Side-chain changes in a minibinder, one mutant at a time

The target is the organic solvent tolerance-like N-terminal domain-containing protein from Thermodesulfobacteriota.

Target sequence: MNSLFAKEININSDKMEVFEDDGLAVFTGKVFAQTKDIKLWADKLYVYYIKGEAKRDIQRIVAIGGVKIEREKWKAVAGKATYFKGEEKLILEENPKVWHEKNLVEGDLITIYFNEDRSEVFSRSGGRVRVKIYEK

Starting binder sequence: QPAAGFLLLVATGADAPEAEELLAEYLRKVEEEGLTPEEKDAYFKMLMKLAQNSPSGNFKIVF

Predicted starting complex, target first:
Amino acid sequence: MNSLFAKEININSDKMEVFEDDGLAVFTGKVFAQTKDIKLWADKLYVYYIKGEAKRDIQRIVAIGGVKIEREKWKAVAGKATYFKGEEKLILEENPKVWHEKNLVEGDLITIYFNEDRSEVFSRSGGRVRVKIYEK
Amino acid sequence: QPAAGFLLLVATGADAPEAEELLAEYLRKVEEEGLTPEEKDAYFKMLMKLAQNSPSGNFKIVF
């Protein structure tokens, strides 16, 4: 089972703040986050975690501002990215673009389901889904 | 696994030797001895305080 984030995330940022009552850690300023498989750049990163008696677990991670994500065979850019750990789902918003190998996908909202190895592309009324395929 | 699902916020790098030592101690104890919820919470709070007070911009989320 592959998670977008394995057992640790290394983060560089200008600032880190914790709002424990809300189960939230906020990283601000030229954020760079890295796992074994993934690199992420953003202006700001919100890490929401579940609080329980014996438990603090990542619930979701929200990246905002000039978001760039790189993984071995795909890259993405967006204004906002939201990762739901329980569903292994990534939602890209605000002019999202995804390159997988040589193919480009654009829309108004792109959802990537890592546990199903599939993607959905949505375009609002009046918008278009754009796909560019480049042969090897 | 007793450690699964317990998030830590850790300052890292050459400027955070105390935090890195505490993290190593936590991980060892979780694997070898096990920790109660109160003990895990104490480690979380110590590491979080060090991270919020760290002059470096290097952090780690362990979970």
């Amino acid at each position: 089972m592959n998670s977008l984030f394995a057992k640790e995330i290394n983060i560089n940022s200008d600032k880190m703040e914790v709002f424990e009552d809300d189960g939230l850690a906020v990283f601000t300023g030229k954020v760079f986050a890295q796992t074994k498989d993934i690199k992420l750049w953003a202006d700001k990163l919100y890490v929401y975690y579940i609080k329980g008696e014996a438990k603090r677990d990542i619930q979701r991670i929200v990246a905002i501002g000039g978001v760039k994500i790189e993984r071995e065979k795909w890259k993405a850019v967006a204004g906002k990215a939201t990762y739901f750990k329980g569903e292994e789902k990534l939602i890209l918003e605000e002019n999202p673009k995804v390159w997988h190998e040589k193919n480009l996908v654009e829309g108004d909202l792109i959802t990537i389901y890592f546990n199903e190895d599939r993607s959905e592309v949505f375009s609002r009324s009046g918008g278009r889904v754009r796909v560019k395929i480049y042969e090897k | 696994q007793p450690a699964a699902g317990f998030l830590l916020l850790v300052a890292t790098g050459a400027d955070a030797p105390e935090a890195e030592e505490l993290l190593a101690e936590y991980l060892r104890k979780v694997e070898e001895e096990g920790l109660t919820p109160e003990e895990k919470d104490a480690y979380f709070k110590m590491l979080m305080k060090l991270a919020q007070n760290s002059p470096s911009g290097n952090f780690k989320i362990v979970f």

Every structure and outcome here is computed, and none has been confirmed by experiment.

The binder's Leu7→Arg mutant is predicted to engage the target far less strongly than the starting design, which remains the template, meaning the best design so far. Leu7 sits in a loop and rests against the target's Tyr49, Arg56 and Ile58. The mutant has no reliable bound structure, but a positive charge plausibly fits poorly beside Arg56 and the nonpolar Ile58.

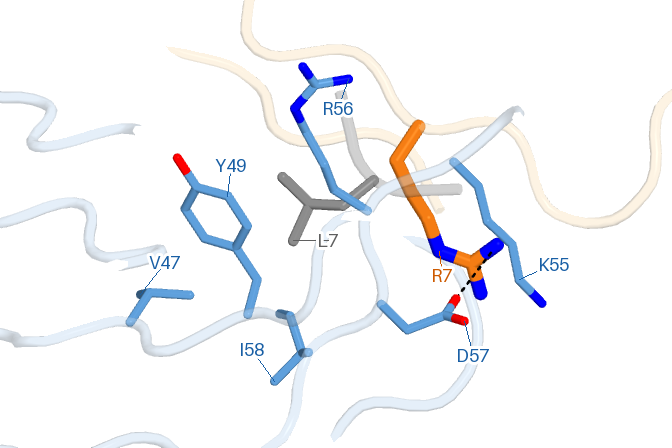
Leu7→Arg, with the old side chain in gray, the new one in orange, and target residues including Tyr49, Arg56 and Ile58 in blue. Only one of the repeated predictions is pictured each time, with dashes for its possible hydrogen bonds; a bond that most other predictions lack is treated as absent in the text.

With Gly57→Lys in another loop, the binder is expected to be about equivalent, so the template stays. Lysine keeps the backbone hydrogen bonds to the target's Asn12 and Ser13 and adds a salt bridge to Asp14. Meanwhile, binder Leu7 loses its contact with target Tyr49 and its backbone bond to Arg56, which may offset the gain.

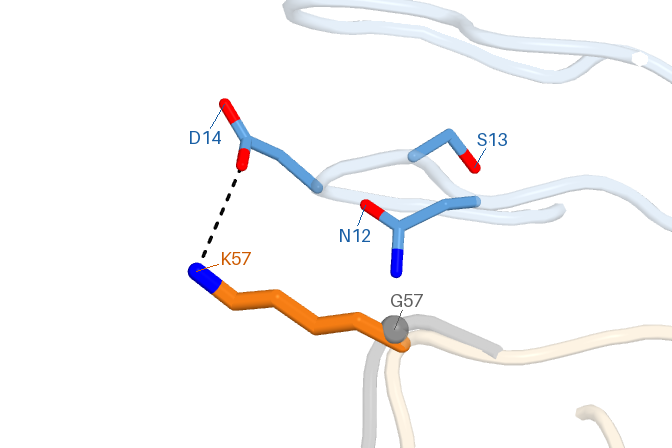
Gly57→Lys beside target Asn12, Ser13 and Asp14.

With Phe44→Trp in its second helix, the modelled binder plausibly binds about the same, and the change is not kept. Both rings lie against the target's Glu20, Tyr49 and Arg56. Tryptophan adds a hydrogen bond to Glu20, while binder Leu9 trades target Val18 and Ala25 for Met16.

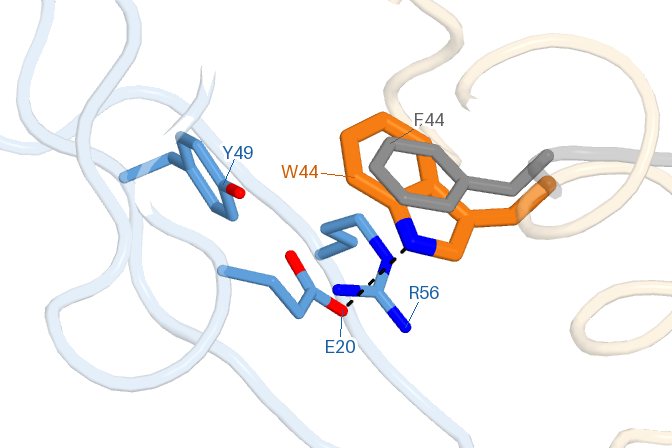
Phe44→Trp with target Glu20, Tyr49 and Arg56.

With Asn58→Tyr, the predicted association seems to deteriorate sharply. Asn58, on the binder's second strand, hydrogen-bonds to the target's Asn12. The mutant cannot be placed with confidence, so it is only an inference that the bulky ring disturbs the pairing between this strand and the target's.

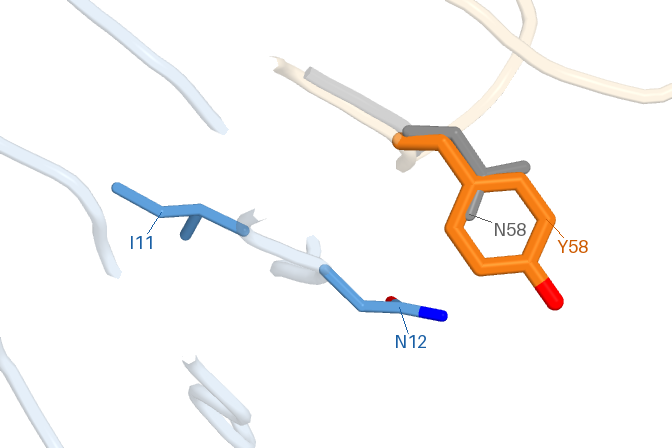
Asn58→Tyr next to target Ile11 and Asn12.

The mutant combining Gly57→Tyr and Phe63→Leu is predicted to engage the target less strongly than the template. Gly57 binds through its backbone, while Phe63 ends the second strand, nestled among the target's Lys7, Glu8, Ile9, Ile58 and Lys85. Leucine may fill that space less well, but the bound arrangement is uncertain, and neither change can be blamed alone.

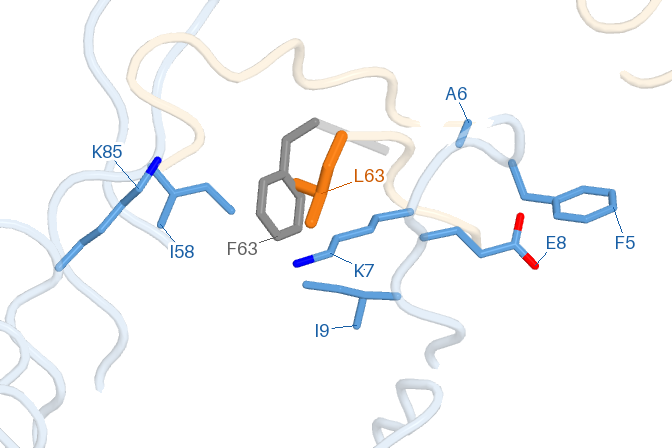
Phe63→Leu among target Lys7, Glu8, Ile9, Ile58 and Lys85.

With Leu9→Tyr installed, the binder is expected to be far inferior. Leu9 projects from the first strand onto the target's Val18 and Ala25. No trustworthy complex emerges for tyrosine, whose hydroxyl may be costly to bury against such a nonpolar surface.

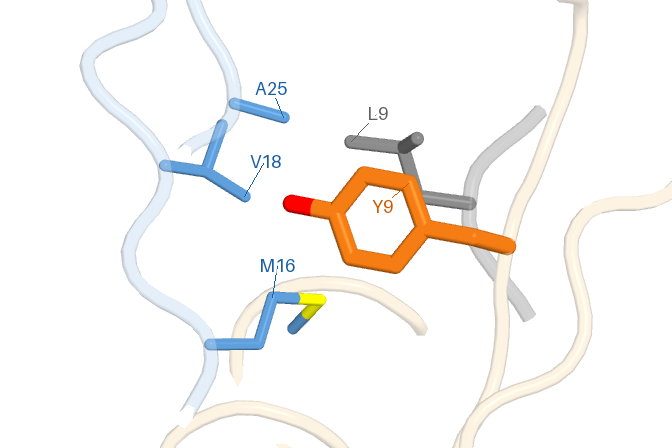
Leu9→Tyr facing target Met16, Val18 and Ala25.

With Phe6→Asp in place, the modelled binder plausibly binds better, and this mutant becomes the template. The loop phenylalanine lay against the target's Ala54 and Lys55, with a backbone bond to Arg56. Aspartate keeps only the Lys55 contact, but its negative charge may suit this basic stretch. Elsewhere, binder Gln52 gains contact with target Glu17, and binder Phe59 with target Lys15.

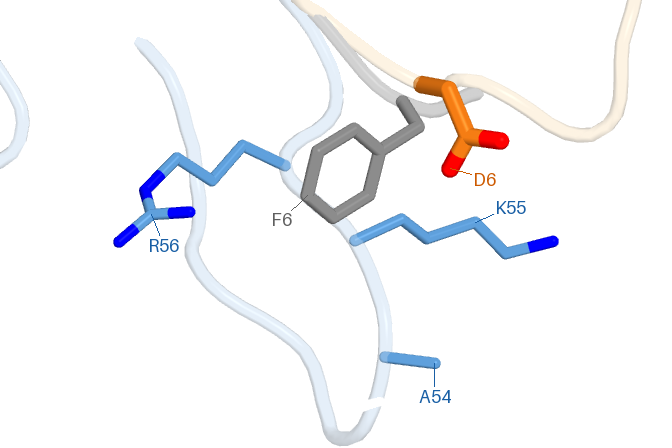
Phe6→Asp alongside target Ala54, Lys55 and Arg56.

With Phe44→Asp, the computed association seems to weaken greatly, leaving no dependable bound structure. In the current template, Phe44 leans on the target's Arg56. Aspartate could in principle pair with arginine, but it removes a broad packing surface and brings a negative charge near target Glu20, either of which could explain the loss.

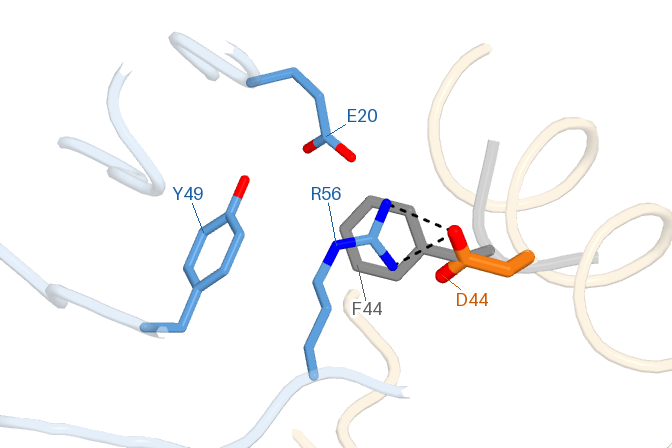
Phe44→Asp near target Glu20, Tyr49 and Arg56.

The Phe44→Trp mutant, now made with Asp6 present, is predicted to engage the target less strongly than the template. Tryptophan reaches beyond the target's Arg56 to Glu20 and Tyr49, but binder Leu9 loses touch with target Val18. That contact disappears in both tryptophan mutants, suggesting that the larger ring unsettles nearby packing.

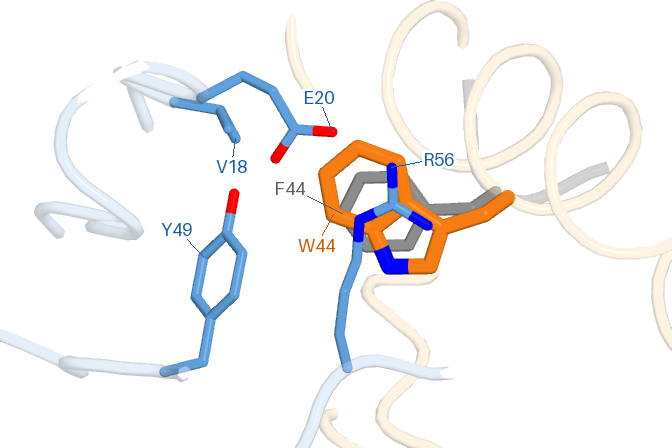
Phe44→Trp with target Val18, Glu20, Tyr49 and Arg56.

With Phe59→Leu on the second strand, the binder is expected to be much poorer. Leucine preserves the backbone bond to the target's Ile11 and still meets Met16 and Phe27, but no longer reaches Lys15. Binder Ala51 also loses target Met16, and binder Gln52 loses its Glu17 contact and its hydrogen bond to the Val18 backbone. The aromatic ring may help seat the neighbouring helix.

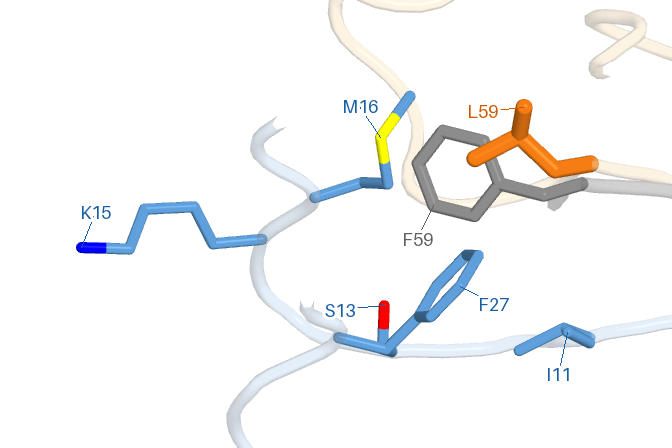
Phe59→Leu among target Ile11, Lys15, Met16 and Phe27.

With Ile61→Gly in place, the modelled binder plausibly binds far worse, and its position on the target is unresolved. Ile61 makes a backbone bond to the target's Ile9 and presses against Ile11 and Phe27. Glycine removes that nonpolar side chain and probably loosens the strand as well.

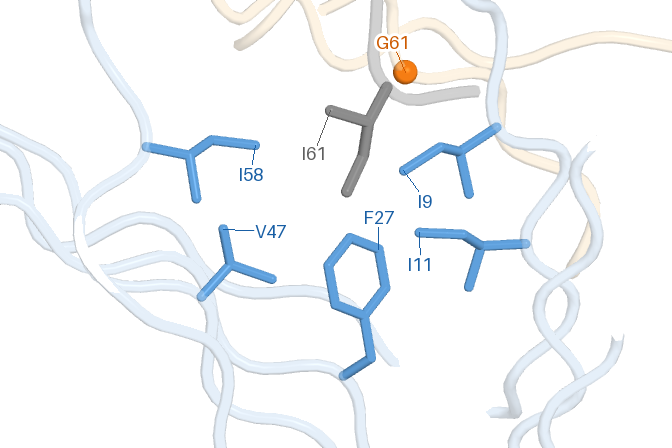
Ile61→Gly opposite target Ile9, Ile11 and Phe27.

With Lys60→Ala, the predicted association seems to hold, and the template keeps its lysine. This second-strand residue forms a salt bridge with the target's Glu8, whereas alanine only grazes Glu8, Ile9 and Asn10. Either the bridge contributes little, or new contacts from binder Leu27 and Val62 to target Phe5 compensate.

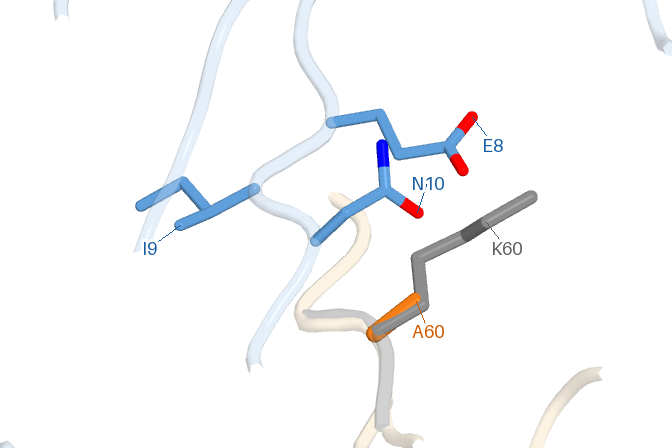
Lys60→Ala beside target Glu8, Ile9 and Asn10.

The Leu9→Phe mutant is predicted to engage the target more strongly than the template, and it is carried forward. Phenylalanine retains leucine's contacts with the target's Val18 and Ala25 and extends to Met16, Val47 and Tyr49, apparently filling this hydrophobic patch more completely. Tyrosine's poor showing, although on an earlier template, now points to its hydroxyl more than its size.

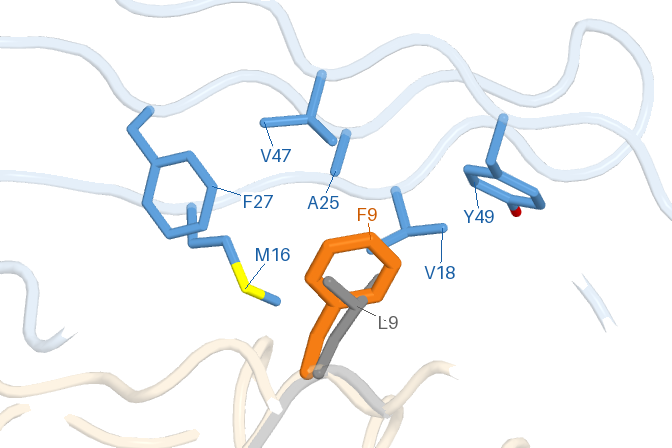
Leu9→Phe among target Met16, Val18, Ala25, Val47 and Tyr49.

With Lys60→Tyr installed, the binder is expected to be far inferior. Tyrosine gives up the salt bridge to the target's Glu8 and lies against Asn10, while binder Phe59 loses target Lys15. Since alanine lost the same bridge without evident cost, the ring itself may be the trouble, though the contacts do not explain so large a drop.

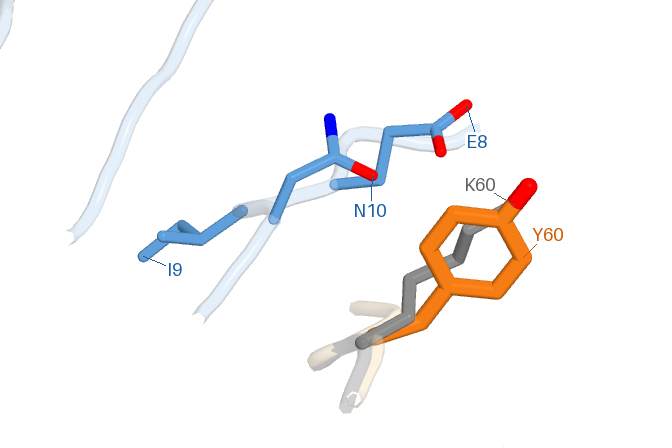
Lys60→Tyr with target Glu8, Ile9 and Asn10.

With Asn58→Leu in place, the modelled binder plausibly binds about as well, and the template is unchanged. Leucine makes only glancing contact with the target's Ile11 and Asn12, and both binder residues 57 and 58 lose their hydrogen bonds to Asn12. Those bonds look dispensable, so tyrosine's penalty here more likely reflects its bulk or shape.

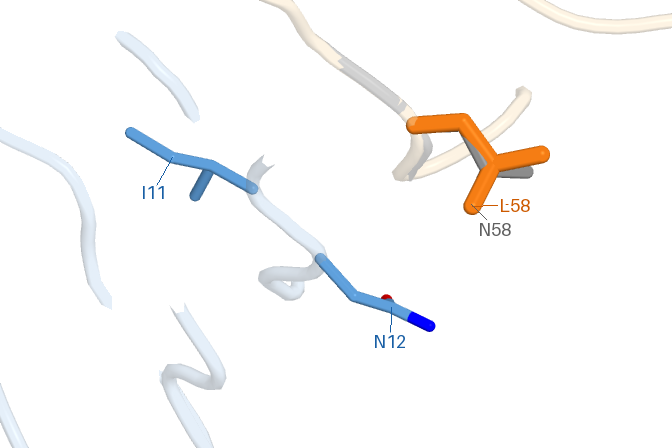
Asn58→Leu next to target Ile11 and Asn12.

With Leu7→Asn, the computed association seems to deteriorate severely, and no convincing complex results. Asparagine is close to leucine in size but polar. Together with the arginine result, this suggests that the surface formed by the target's Tyr49, Arg56 and Ile58 needs a hydrophobic partner.

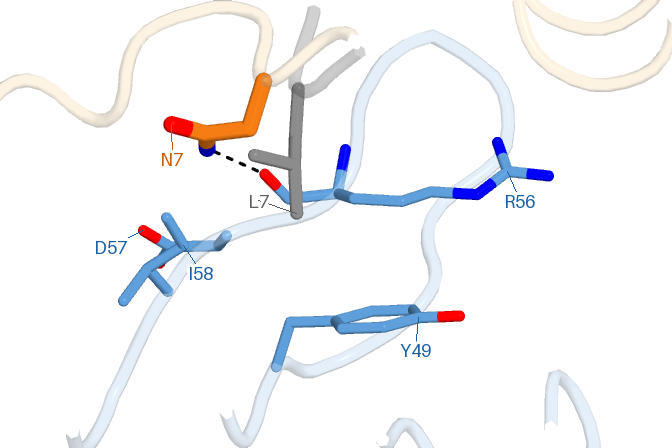
Leu7→Asn near target Tyr49, Arg56 and Ile58.

The Asp41→Glu mutant is predicted to engage the target about as strongly as the template, and is not retained. From the second helix, either acid forms salt bridges with the target's Lys51 and Arg56 while sitting near the like-charged Glu20. The extra length appears to leave that balance intact.

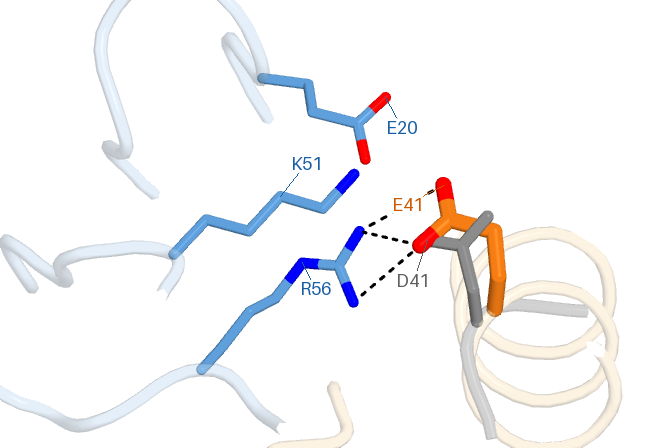
Asp41→Glu among target Glu20, Lys51 and Arg56.

With Met48→Ser and Gly57→Lys installed together, the binder is expected to be superior, and both changes are kept. Serine, in the second helix, touches the target's Val18 as methionine did. Lysine again adds contact with target Ser13 and a salt bridge to Asp14. Nearby, binder Phe9 shifts from target Val18 to Phe27, and binder Phe44 picks up Val18. Lysine alone was neutral on an earlier template and serine is never tested alone, so the credit belongs to the pair.

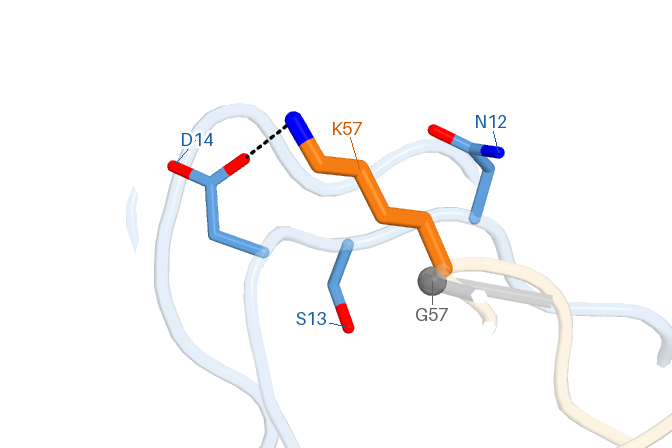
Gly57→Lys with target Asn12, Ser13 and Asp14.

The best design overall carries Phe6→Asp, Leu9→Phe, Met48→Ser and Gly57→Lys. It is predicted to bind far better than the start, with a confidently modelled interface.

Final binder sequence: QPAAGDLLFVATGADAPEAEELLAEYLRKVEEEGLTPEEKDAYFKMLSKLAQNSPSKNFKIVF

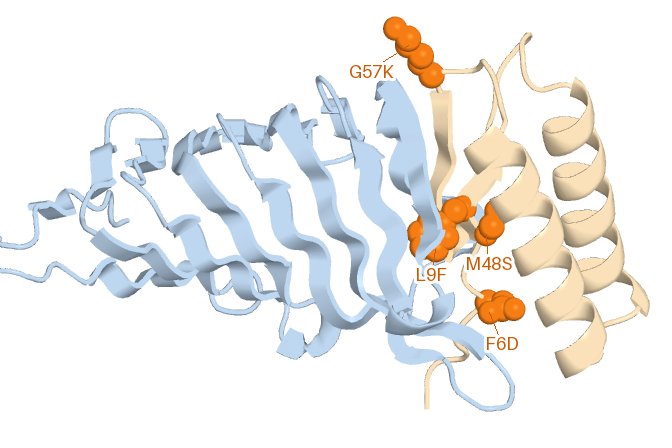
The final complex, with the target in pale blue, the binder in pale orange, and side chains that differ from the start as orange spheres.

The predictions favor a binder whose second strand pairs, backbone to backbone, with the target from Lys7 to Ser13, while hydrophobic side chains cover the adjoining sheet. On the binder, that means leucine at 7, phenylalanine at 9 and 59, and isoleucine at 61. Phenylalanine is also the best supported choice at 44 and probably at 63, though the latter is only changed as part of a pair.

Around this core, the predictions favor complementary charges: binder Asp6 near target Lys55, either acid at binder position 41 facing target Arg56, and binder Lys57, accompanied by Ser48, reaching target Asp14. Individual polar contacts seem less decisive, since those at binder positions 58 and 60 can go with little predicted cost. The binder changes to avoid are polar or charged residues at 7, tyrosine at 9, 58 or 60, aspartate at 44, and smaller side chains at 59 or 61. Tryptophan at 44 is neutral at best.